The hard part of this site is that it offers very little to grip. The binder meets a helix studded with alanines, where there is room for contact but few side chains to hold, and then a loop that mixes glycine and alanine with charged residues. A good binder has to fit closely against the small residues and still satisfy the charges around them.

The target is the putative glyoxalase superfamily protein PhnB from Actinocorallia, possibly one domain of it. Every structure and every outcome here is computed from models of the complex, not measured, so whether any of these designs really binds is unknown.

Target sequence: MSKPSIYPVVPYRDVAGAIAFLCEALGFAPHLVVKDPAGRVQHAELALDDGAGGLVMPIESADPAPMWLIVRVADLDGHHARAVAAGARVLHEPRATGYGGRDYTVVDPAGHHWTVSTYDPYAPVS

The binder is a nanobody, numbered sequentially along the chain shown rather than by an antibody scheme.

Starting binder, the first template: QVQLVESGGGLVQAGGSLRLSCAASGRSLSEYTVGWFRQAPGKERDIVAAIVISSGTTYYADSVKGRFTISRDNAKNTVYLQMNSLKPEDTAVYYCNAVPSSSLSGRGDASWGQGTQVTVSS

Predicted starting complex, target first:
Amino acid sequence: MSKPSIYPVVPYRDVAGAIAFLCEALGFAPHLVVKDPAGRVQHAELALDDGAGGLVMPIESADPAPMWLIVRVADLDGHHARAVAAGARVLHEPRATGYGGRDYTVVDPAGHHWTVSTYDPYAPVS
Amino acid sequence: QVQLVESGGGLVQAGGSLRLSCAASGRSLSEYTVGWFRQAPGKERDIVAAIVISSGTTYYADSVKGRFTISRDNAKNTVYLQMNSLKPEDTAVYYCNAVPSSSLSGRGDASWGQGTQVTVSS
């Protein structure tokens, strides 16, 4: 399995809170989290679920610029139920897209947009 | 405002079963998503299961899939968590919450219950 060529670095004022939110609400799991002795996060890598190789890297930033990311999941409706239960701000319910698949979008506490999708850009066009 | 009361916790032997209840008052849960969460001592709170009340769509954490079942009884305004094949690692305080399911009105405040202790002895 080839490794990804792109690893998003996502800025947050509160990296520890962001990791907690991303894991609880959006189903990320820590791949690597390095903390100093005081417990402050120095480095973080979060993956969705399966070892497909994609990672996001939350970092501390005093002035985080908003980002818009798309992540792919197999169980969109279950993912959505989890996100709502964890208090995520959902901009729209799961819906079919005009180009295949279904998606919904969450705004995280830092203002980043996460579109959660079943769309596979590498799938054959039928 | 919806108010939530959990019940059904207790001490149980490994391999046993418990059913937790999350009874709501003040408002109908019909437009809510209800989640069950748990927190063991010294650990962060984890989502266990969730249900979208209007559609019946469910979510289960991998650690409980096949053992736990979330369900609803709309007439009683209550959500249940049936916990089977319990293991010592399921020991935690269990909380339910209710979050408005509307996506177009933005995030509503979650309502949380007080928690109920589940202890699974080996």

On the target, the helical part of the site includes Asp77, Gly78, His80, Ala81, Arg82, Val84 and Ala85, with Glu24 nearby. The loop runs from Gly87 through Ala88, Arg89, Val90, Leu91 and His92 to Glu93. Each round below tests substitutions on the current template, which changes only when a round improves on it.

**Round 1: G35D/Y59F/N97S**

This triple substitution is predicted to bind far worse than the template, so it is dropped. In the template, Gly35 in CDR1 lightly touches target Ala85, Tyr59 in CDR2 lies against Gly78 and Arg82 and hydrogen-bonds to Arg82, and Asn97 in CDR3 hydrogen-bonds to the backbone of Ala85. With all three changed, the model finds no reliable placement. One plausible factor is the new Asp35, which puts a charge where glycine met an alanine, but the three effects can't be separated.

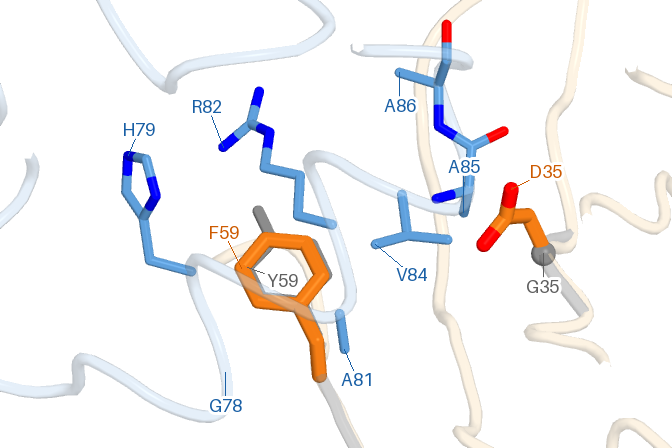
Y59F and G35D, with the variant laid onto the earlier design's pose near target residues Gly78, Ala81, Arg82 and Ala85; old side chains are gray, new ones orange and the target's blue. Each close-up shows one of several predicted models, with close polar atoms joined by dashes; a bond that most other predictions lack is treated as absent in the text.

**Round 2: Y59N/V99L/L104D**

The combination is computed to be strongly unfavorable, and the template stays. Tyr59 starts with its contacts to target Gly78 and Arg82, Val99 in CDR3 nestles against Val84 and Ala85, and Leu104 makes slight contact with Val90. None of these can be traced in the variant, whose placement is unreliable. Asn59 is smaller and not aromatic, which may cost contact area on the helix, though either partner could also be responsible.

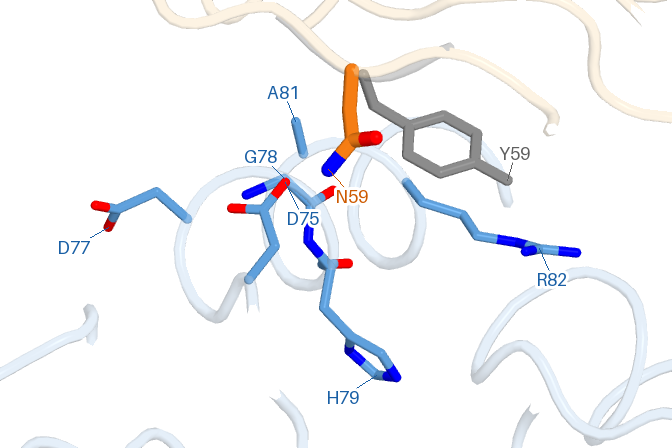
Y59N, with the variant laid onto the earlier design's pose near target residues Asp77, Gly78, Ala81 and Arg82.

**Round 3: V99T/R107D**

Much weaker binding is predicted for this pair, and neither substitution is kept. Val99 sits against target Val84 and Ala85, a nonpolar patch, while Arg107, also in CDR3, rests on Gly87. The variant gives no dependable pose. Threonine is close to valine in size but more polar, so it probably suits that patch less well. R107D reverses a charge in the same round, so the loss can't be assigned to either one.

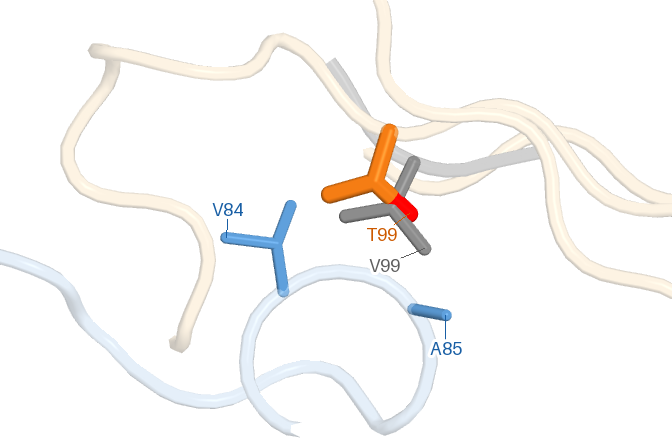
V99T beside target residues Val84 and Ala85.

**Round 4: A50K/S102T/G106N**

These three together are predicted to bind far worse, and the template is unchanged. Ala50 in CDR2 lies against target Ala81, Ser102 in CDR3 only grazes Glu93, and Gly106 has no lasting contact with the target. The model loses its hold on the complex once they change. Lysine is long and charged where a small alanine met another alanine, which makes Asn106 and Thr102 look like the milder changes, but that is an inference and not an isolated result.

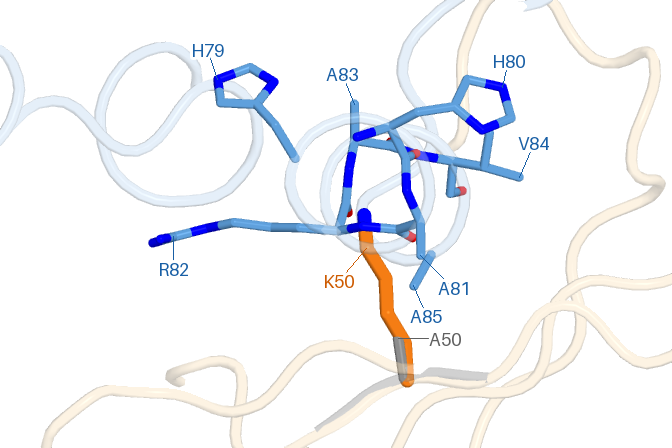
A50K, with the variant laid onto the earlier design's pose near target residues Ala81, Arg82 and Ala85.

**Round 5: Y59D/R107K**

Again the prediction is much worse binding, and both substitutions are discarded. Tyr59 loses its contacts with target Gly78 and Arg82, and Arg107 its contact with Gly87, because no trustworthy pose remains. Asp59 could in principle attract Arg82, yet that opposite charge doesn't rescue the design. The likeliest reading is that losing the aromatic ring matters more, with R107K as a possible contributor.

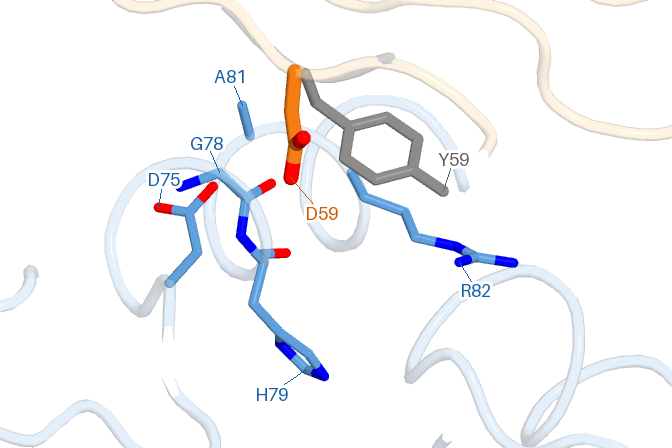
Y59D, with the variant laid onto the earlier design's pose near target residues Asp75, Gly78, Ala81 and Arg82.

**Round 6: S101T/S103T**

This pair is predicted to bind better, and both threonines go into the template. Ser101 in CDR3 lightly touches target Val84 and Glu93; Thr101 keeps those touches and adds a light one to His80. Ser103 begins with contact to Val90 and a hydrogen bond to Glu93, whereas Thr103 hydrogen-bonds to the backbone of Val90 instead. The extra methyl groups may help fill the space here, but the round doesn't show which threonine matters more.

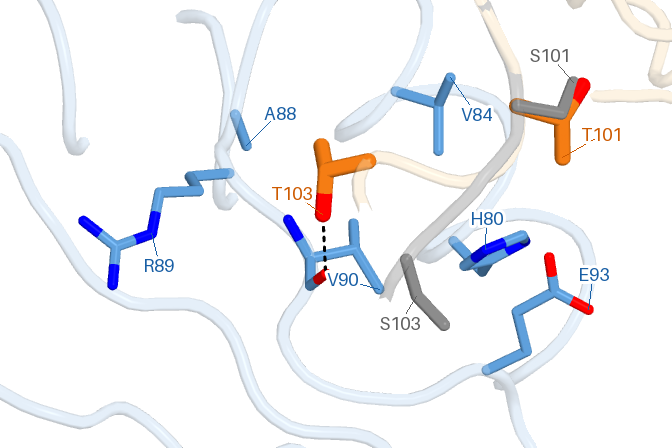
S101T and S103T, with the old binder laid onto the new pose, near target residues His80, Val84, Val90 and Glu93.

**Round 7: Y59N/T101H**

Here the outcome is computed to be strongly unfavorable, and the template keeps Tyr59 and Thr101. Tyr59 still contributes its contacts to target Gly78 and Arg82, while Thr101 has only light ones to His80, Val84 and Glu93. Neither new residue can be placed with any certainty. Asn59 again gives up the aromatic ring, a reasonable suspect, although His101 changes size and polarity at the same time.

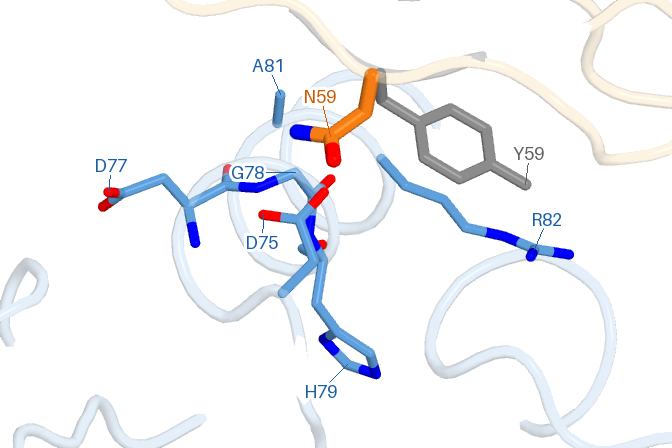
Y59N, with the variant laid onto the earlier design's pose near target residues Asp77, Gly78, Ala81 and Arg82.

**Round 8: S102G**

This single substitution is predicted to bind better, and Gly102 joins the template. Ser102 only brushes target Glu93, but at Gly102 the binder's own backbone forms a hydrogen bond to Glu93. There is a price, since Thr103 loses its hydrogen bond to the backbone of Val90. With no side chain, glycine is more flexible, which may let the loop settle closer to Glu93.

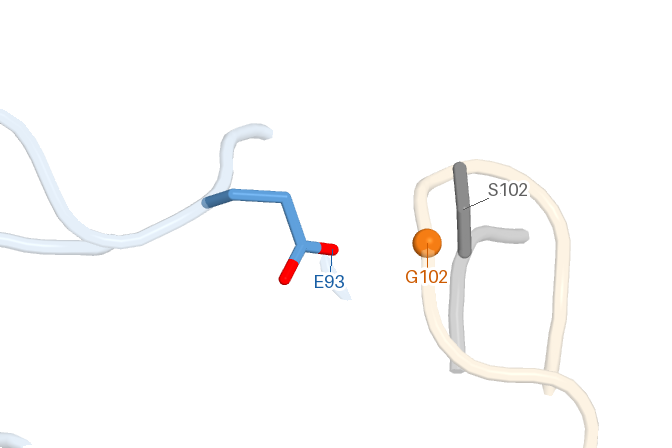
S102G beside target residue Glu93.

**Round 9: T33Y/Y59F/P100Y**

Binding is predicted to be far worse, so none of the three is retained. Thr33 in CDR1 sits against target Val84 and Ala85, Pro100 in CDR3 lightly touches Val84, and Tyr59 holds Gly78 and Arg82. The variant has no reliable pose. Two large tyrosines arriving around the same small residues may simply be too bulky, but Y59F changes alongside them and the cause stays open.

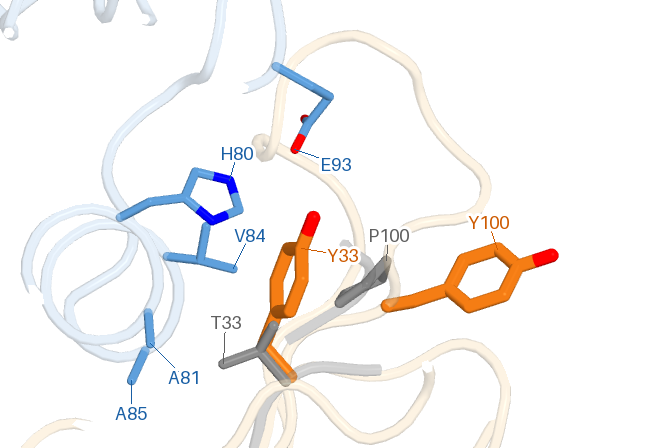
T33Y and P100Y, with the variant laid onto the earlier design's pose near target residues Ala81, Val84 and Ala85.

**Round 10: G102P/S105H**

The pair is computed to be strongly unfavorable, and the template stands. Gly102 loses its backbone hydrogen bond to target Glu93, and Pro102 finds no steady contact in its place. Ser105, which makes slight contact with Ala88 and Arg89, also has no lasting contact once it becomes histidine. Proline is far more rigid than glycine, so it may prevent the loop from reaching Glu93, though S105H shares the blame.

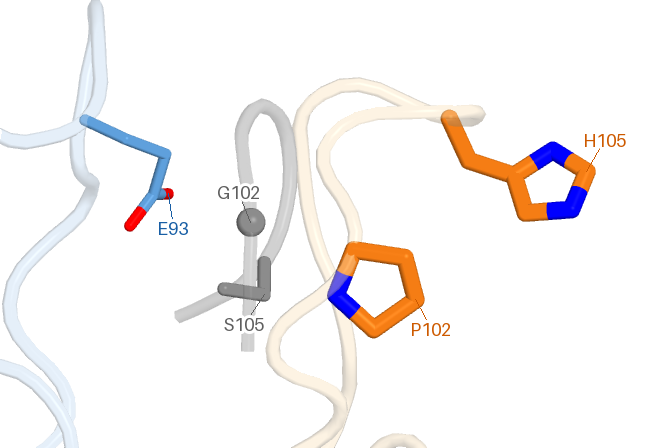
G102P and S105H near target residue Glu93.

**Round 11: L104I/S105H**

A large loss is predicted for this pair too, and the template doesn't move. The contacts give little warning of it. Leu104 has no steady contact with the target, and Ile104 actually gains a light touch on Val90. His105 keeps a slight contact with Arg89 but drops the one Ser105 had with Ala88. Those small shifts don't explain so big a drop.

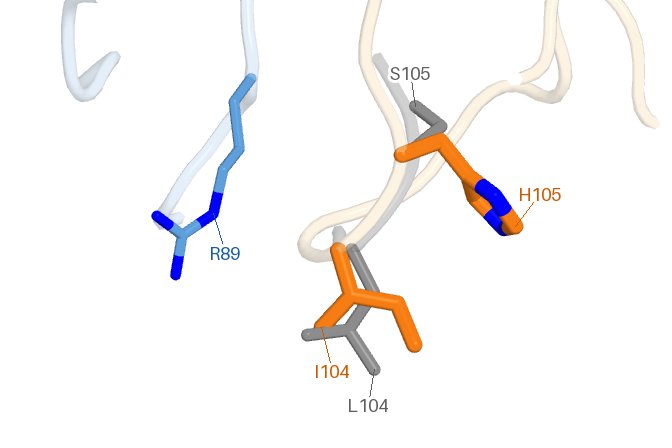
L104I and S105H near target residue Arg89.

**Round 12: V99P**

On its own, this substitution is predicted to bind far worse, and Val99 is kept. Val99 lies against target Val84 and Ala85; Pro99 has no steady contact with the target, and the binder adopts a different pose. As a single change, it ties the loss to this position. Proline's rigidity probably alters the shape of the loop, so the result speaks against proline as much as it speaks for valine.

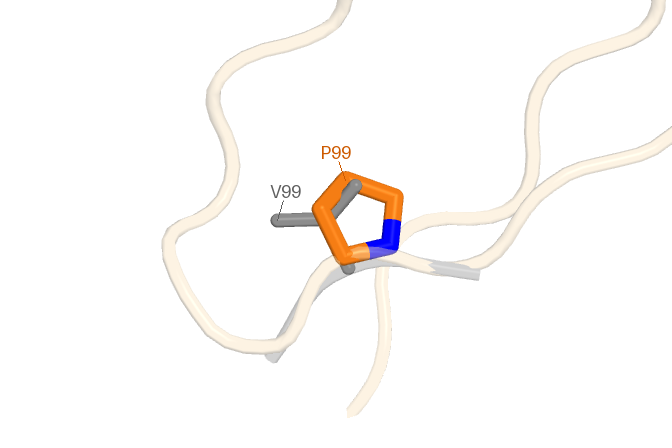
V99P, with the old binder laid onto the new pose; no target residue is close enough to be drawn.

**Round 13: A50I/T101F**

These two substitutions are predicted to bind much worse, and neither is adopted. Ala50 contacts target Ala81, and Thr101 lightly touches His80, Val84 and Glu93. The variant can't be placed reliably. Isoleucine is nonpolar like alanine but considerably larger, so size may be the trouble at position 50. The bulky Phe101 could equally be at fault.

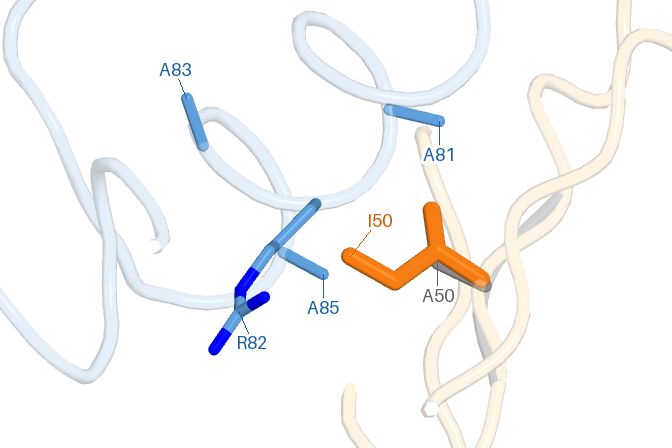
A50I, with the variant laid onto the earlier design's pose near target residues Ala81, Arg82 and Ala85.

**Round 14: Y59S**

Alone, this substitution is predicted to bind far worse, and Tyr59 remains. The tyrosine's contacts with target Gly78 and Arg82, including its hydrogen bond to Arg82, have no dependable counterpart in the variant. Serine keeps a hydroxyl but has no ring, which suggests that the ring's bulk is an important part of what this position supplies.

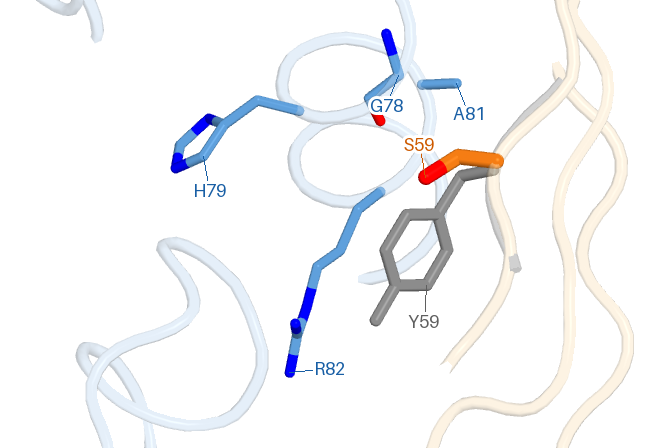
Y59S, with the variant laid onto the earlier design's pose near target residues Gly78, Ala81 and Arg82.

**Round 15: Y59K**

Lysine at the same position is also computed to be strongly unfavorable, and the template is unchanged. Again the contacts to target Gly78 and Arg82 disappear along with a reliable pose. Lysine is long enough to reach, but it isn't aromatic, and its positive charge would probably be unwelcome next to Arg82.

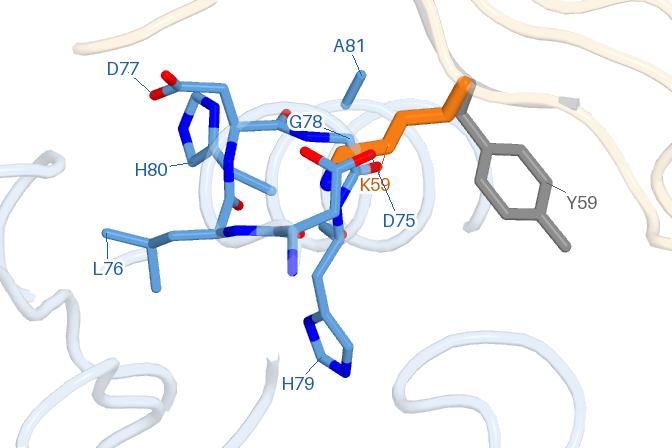
Y59K, with the variant laid onto the earlier design's pose near target residues Asp75, Asp77, Gly78 and Ala81.

**Round 16: T57A/Y59F/N97H**

This triple is predicted to bind better, and all three substitutions enter the template. Thr57 in CDR2 rests on target Asp77, while Ala57 only lightly touches Asp77 and Ala81. Phe59 gives up the hydrogen bond to Arg82 but keeps its contact with Gly78 and Arg82. His97 preserves the hydrogen bond to the backbone of Ala85. Elsewhere, Ser105 gains a hydrogen bond to the backbone of Val90, and Arg107 ends up close to the like-charged Arg89. Phe59 retains the aromatic ring, which may be why losing the hydroxyl is tolerable, but the gain belongs to the set.

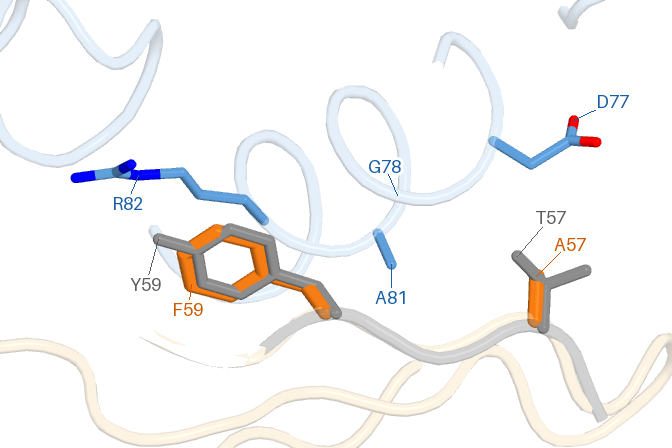
T57A and Y59F near target residues Asp77, Gly78, Ala81 and Arg82.

**Round 17: A50I/G102P/R107Y**

The prediction is much worse binding, and the template is retained. Ala50 has its contact with target Ala81, Gly102 its backbone hydrogen bond to Glu93, and Arg107 its uneasy position near Arg89. Removing that like charge might look helpful, yet the variant has no reliable pose. Larger Ile50 and rigid Pro102 are both plausible causes, and the round can't choose between them.

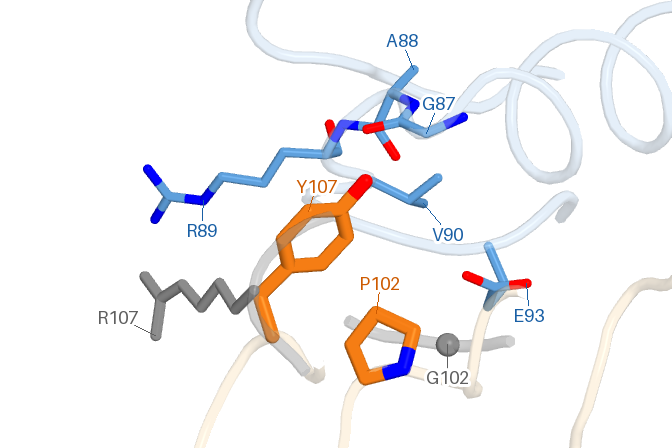
G102P and R107Y, with the variant laid onto the earlier design's pose near target residues Gly87, Arg89, Val90 and Glu93.

**Round 18: T103S/L104D**

This pair is predicted to bind about as well as the template, so it isn't carried forward. Ser103 keeps the light contacts that Thr103 has with target Val90, Leu91, His92 and Glu93. Asp104 gains a salt bridge with Arg89, as opposite charges would suggest, and a backbone-to-backbone hydrogen bond with Val90. Meanwhile Ser105 loses its hydrogen bond to the backbone of Val90, which may offset the gain.

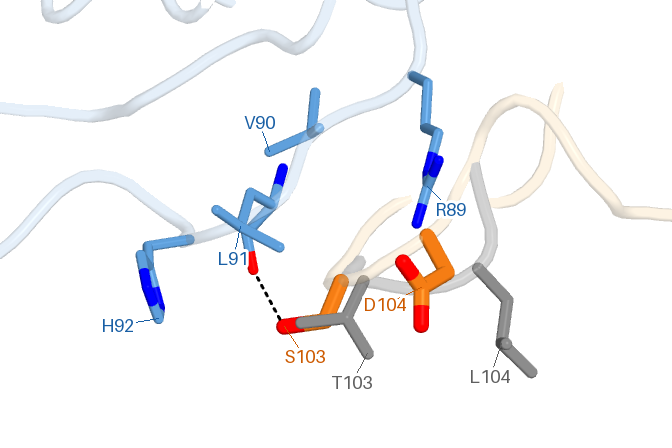
T103S and L104D near target residues Arg89, Val90, Leu91 and His92.

**The best design, and what this target wants**

The overall best is the template from round 16, which carries T57A, Y59F, N97H, S101T, S102G and S103T relative to the start. It is predicted to bind far better than the starting design, with a confidently modeled interface.

Best binder: QVQLVESGGGLVQAGGSLRLSCAASGRSLSEYTVGWFRQAPGKERDIVAAIVISSGATFYADSVKGRFTISRDNAKNTVYLQMNSLKPEDTAVYYCHAVPTGTLSGRGDASWGQGTQVTVSS

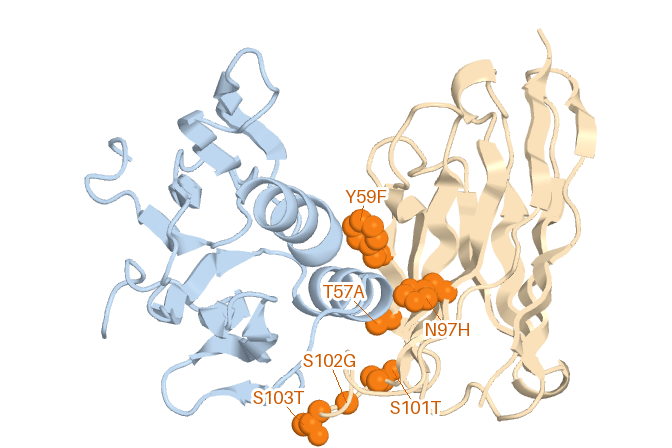
The whole final complex, with the target in pale blue, the binder in pale orange and the side chains that differ from the start as orange spheres.

On the helix, the predictions favor an aromatic residue at binder position 59, against target Gly78 and Arg82. Serine and lysine each fail there alone, and asparagine and aspartate fail in combinations. Phenylalanine appears in two losing sets and one winning set, so the hydroxyl seems dispensable in the right company.

Position 99 favors valine against target Val84 and Ala85. Proline is clearly disfavored there, while the cases against leucine and threonine are weaker because other substitutions came with them. Position 50 appears to want something as small as alanine beside Ala81, since lysine and isoleucine appear only in losing sets. At position 97, a side chain that can hydrogen-bond to the backbone of Ala85 looks useful, and both asparagine and histidine do so.

Toward the loop, glycine at position 102 is the best-supported choice, since it improves the prediction by itself and brings a backbone hydrogen bond to Glu93. Proline there is best avoided, though it was never tested alone. Threonines at 101 and 103 are favored as a pair, and serine at 103 seems acceptable alongside Asp104. Ser105 is worth keeping: in the best design it hydrogen-bonds to the backbone of Ala88 and Val90, and both sets with histidine there lose.

Arg107 is the open question. It sits near target Arg89 with the same charge, yet aspartate, lysine and tyrosine all appear in losing sets, never alone. An acid at position 104 can pair with Arg89, but the predictions show no net benefit so far. Overall, they favor a close, mostly nonpolar fit on the alanine-rich helix, an aromatic at 59, and a flexible CDR3 that can reach Glu93 and the loop's backbone.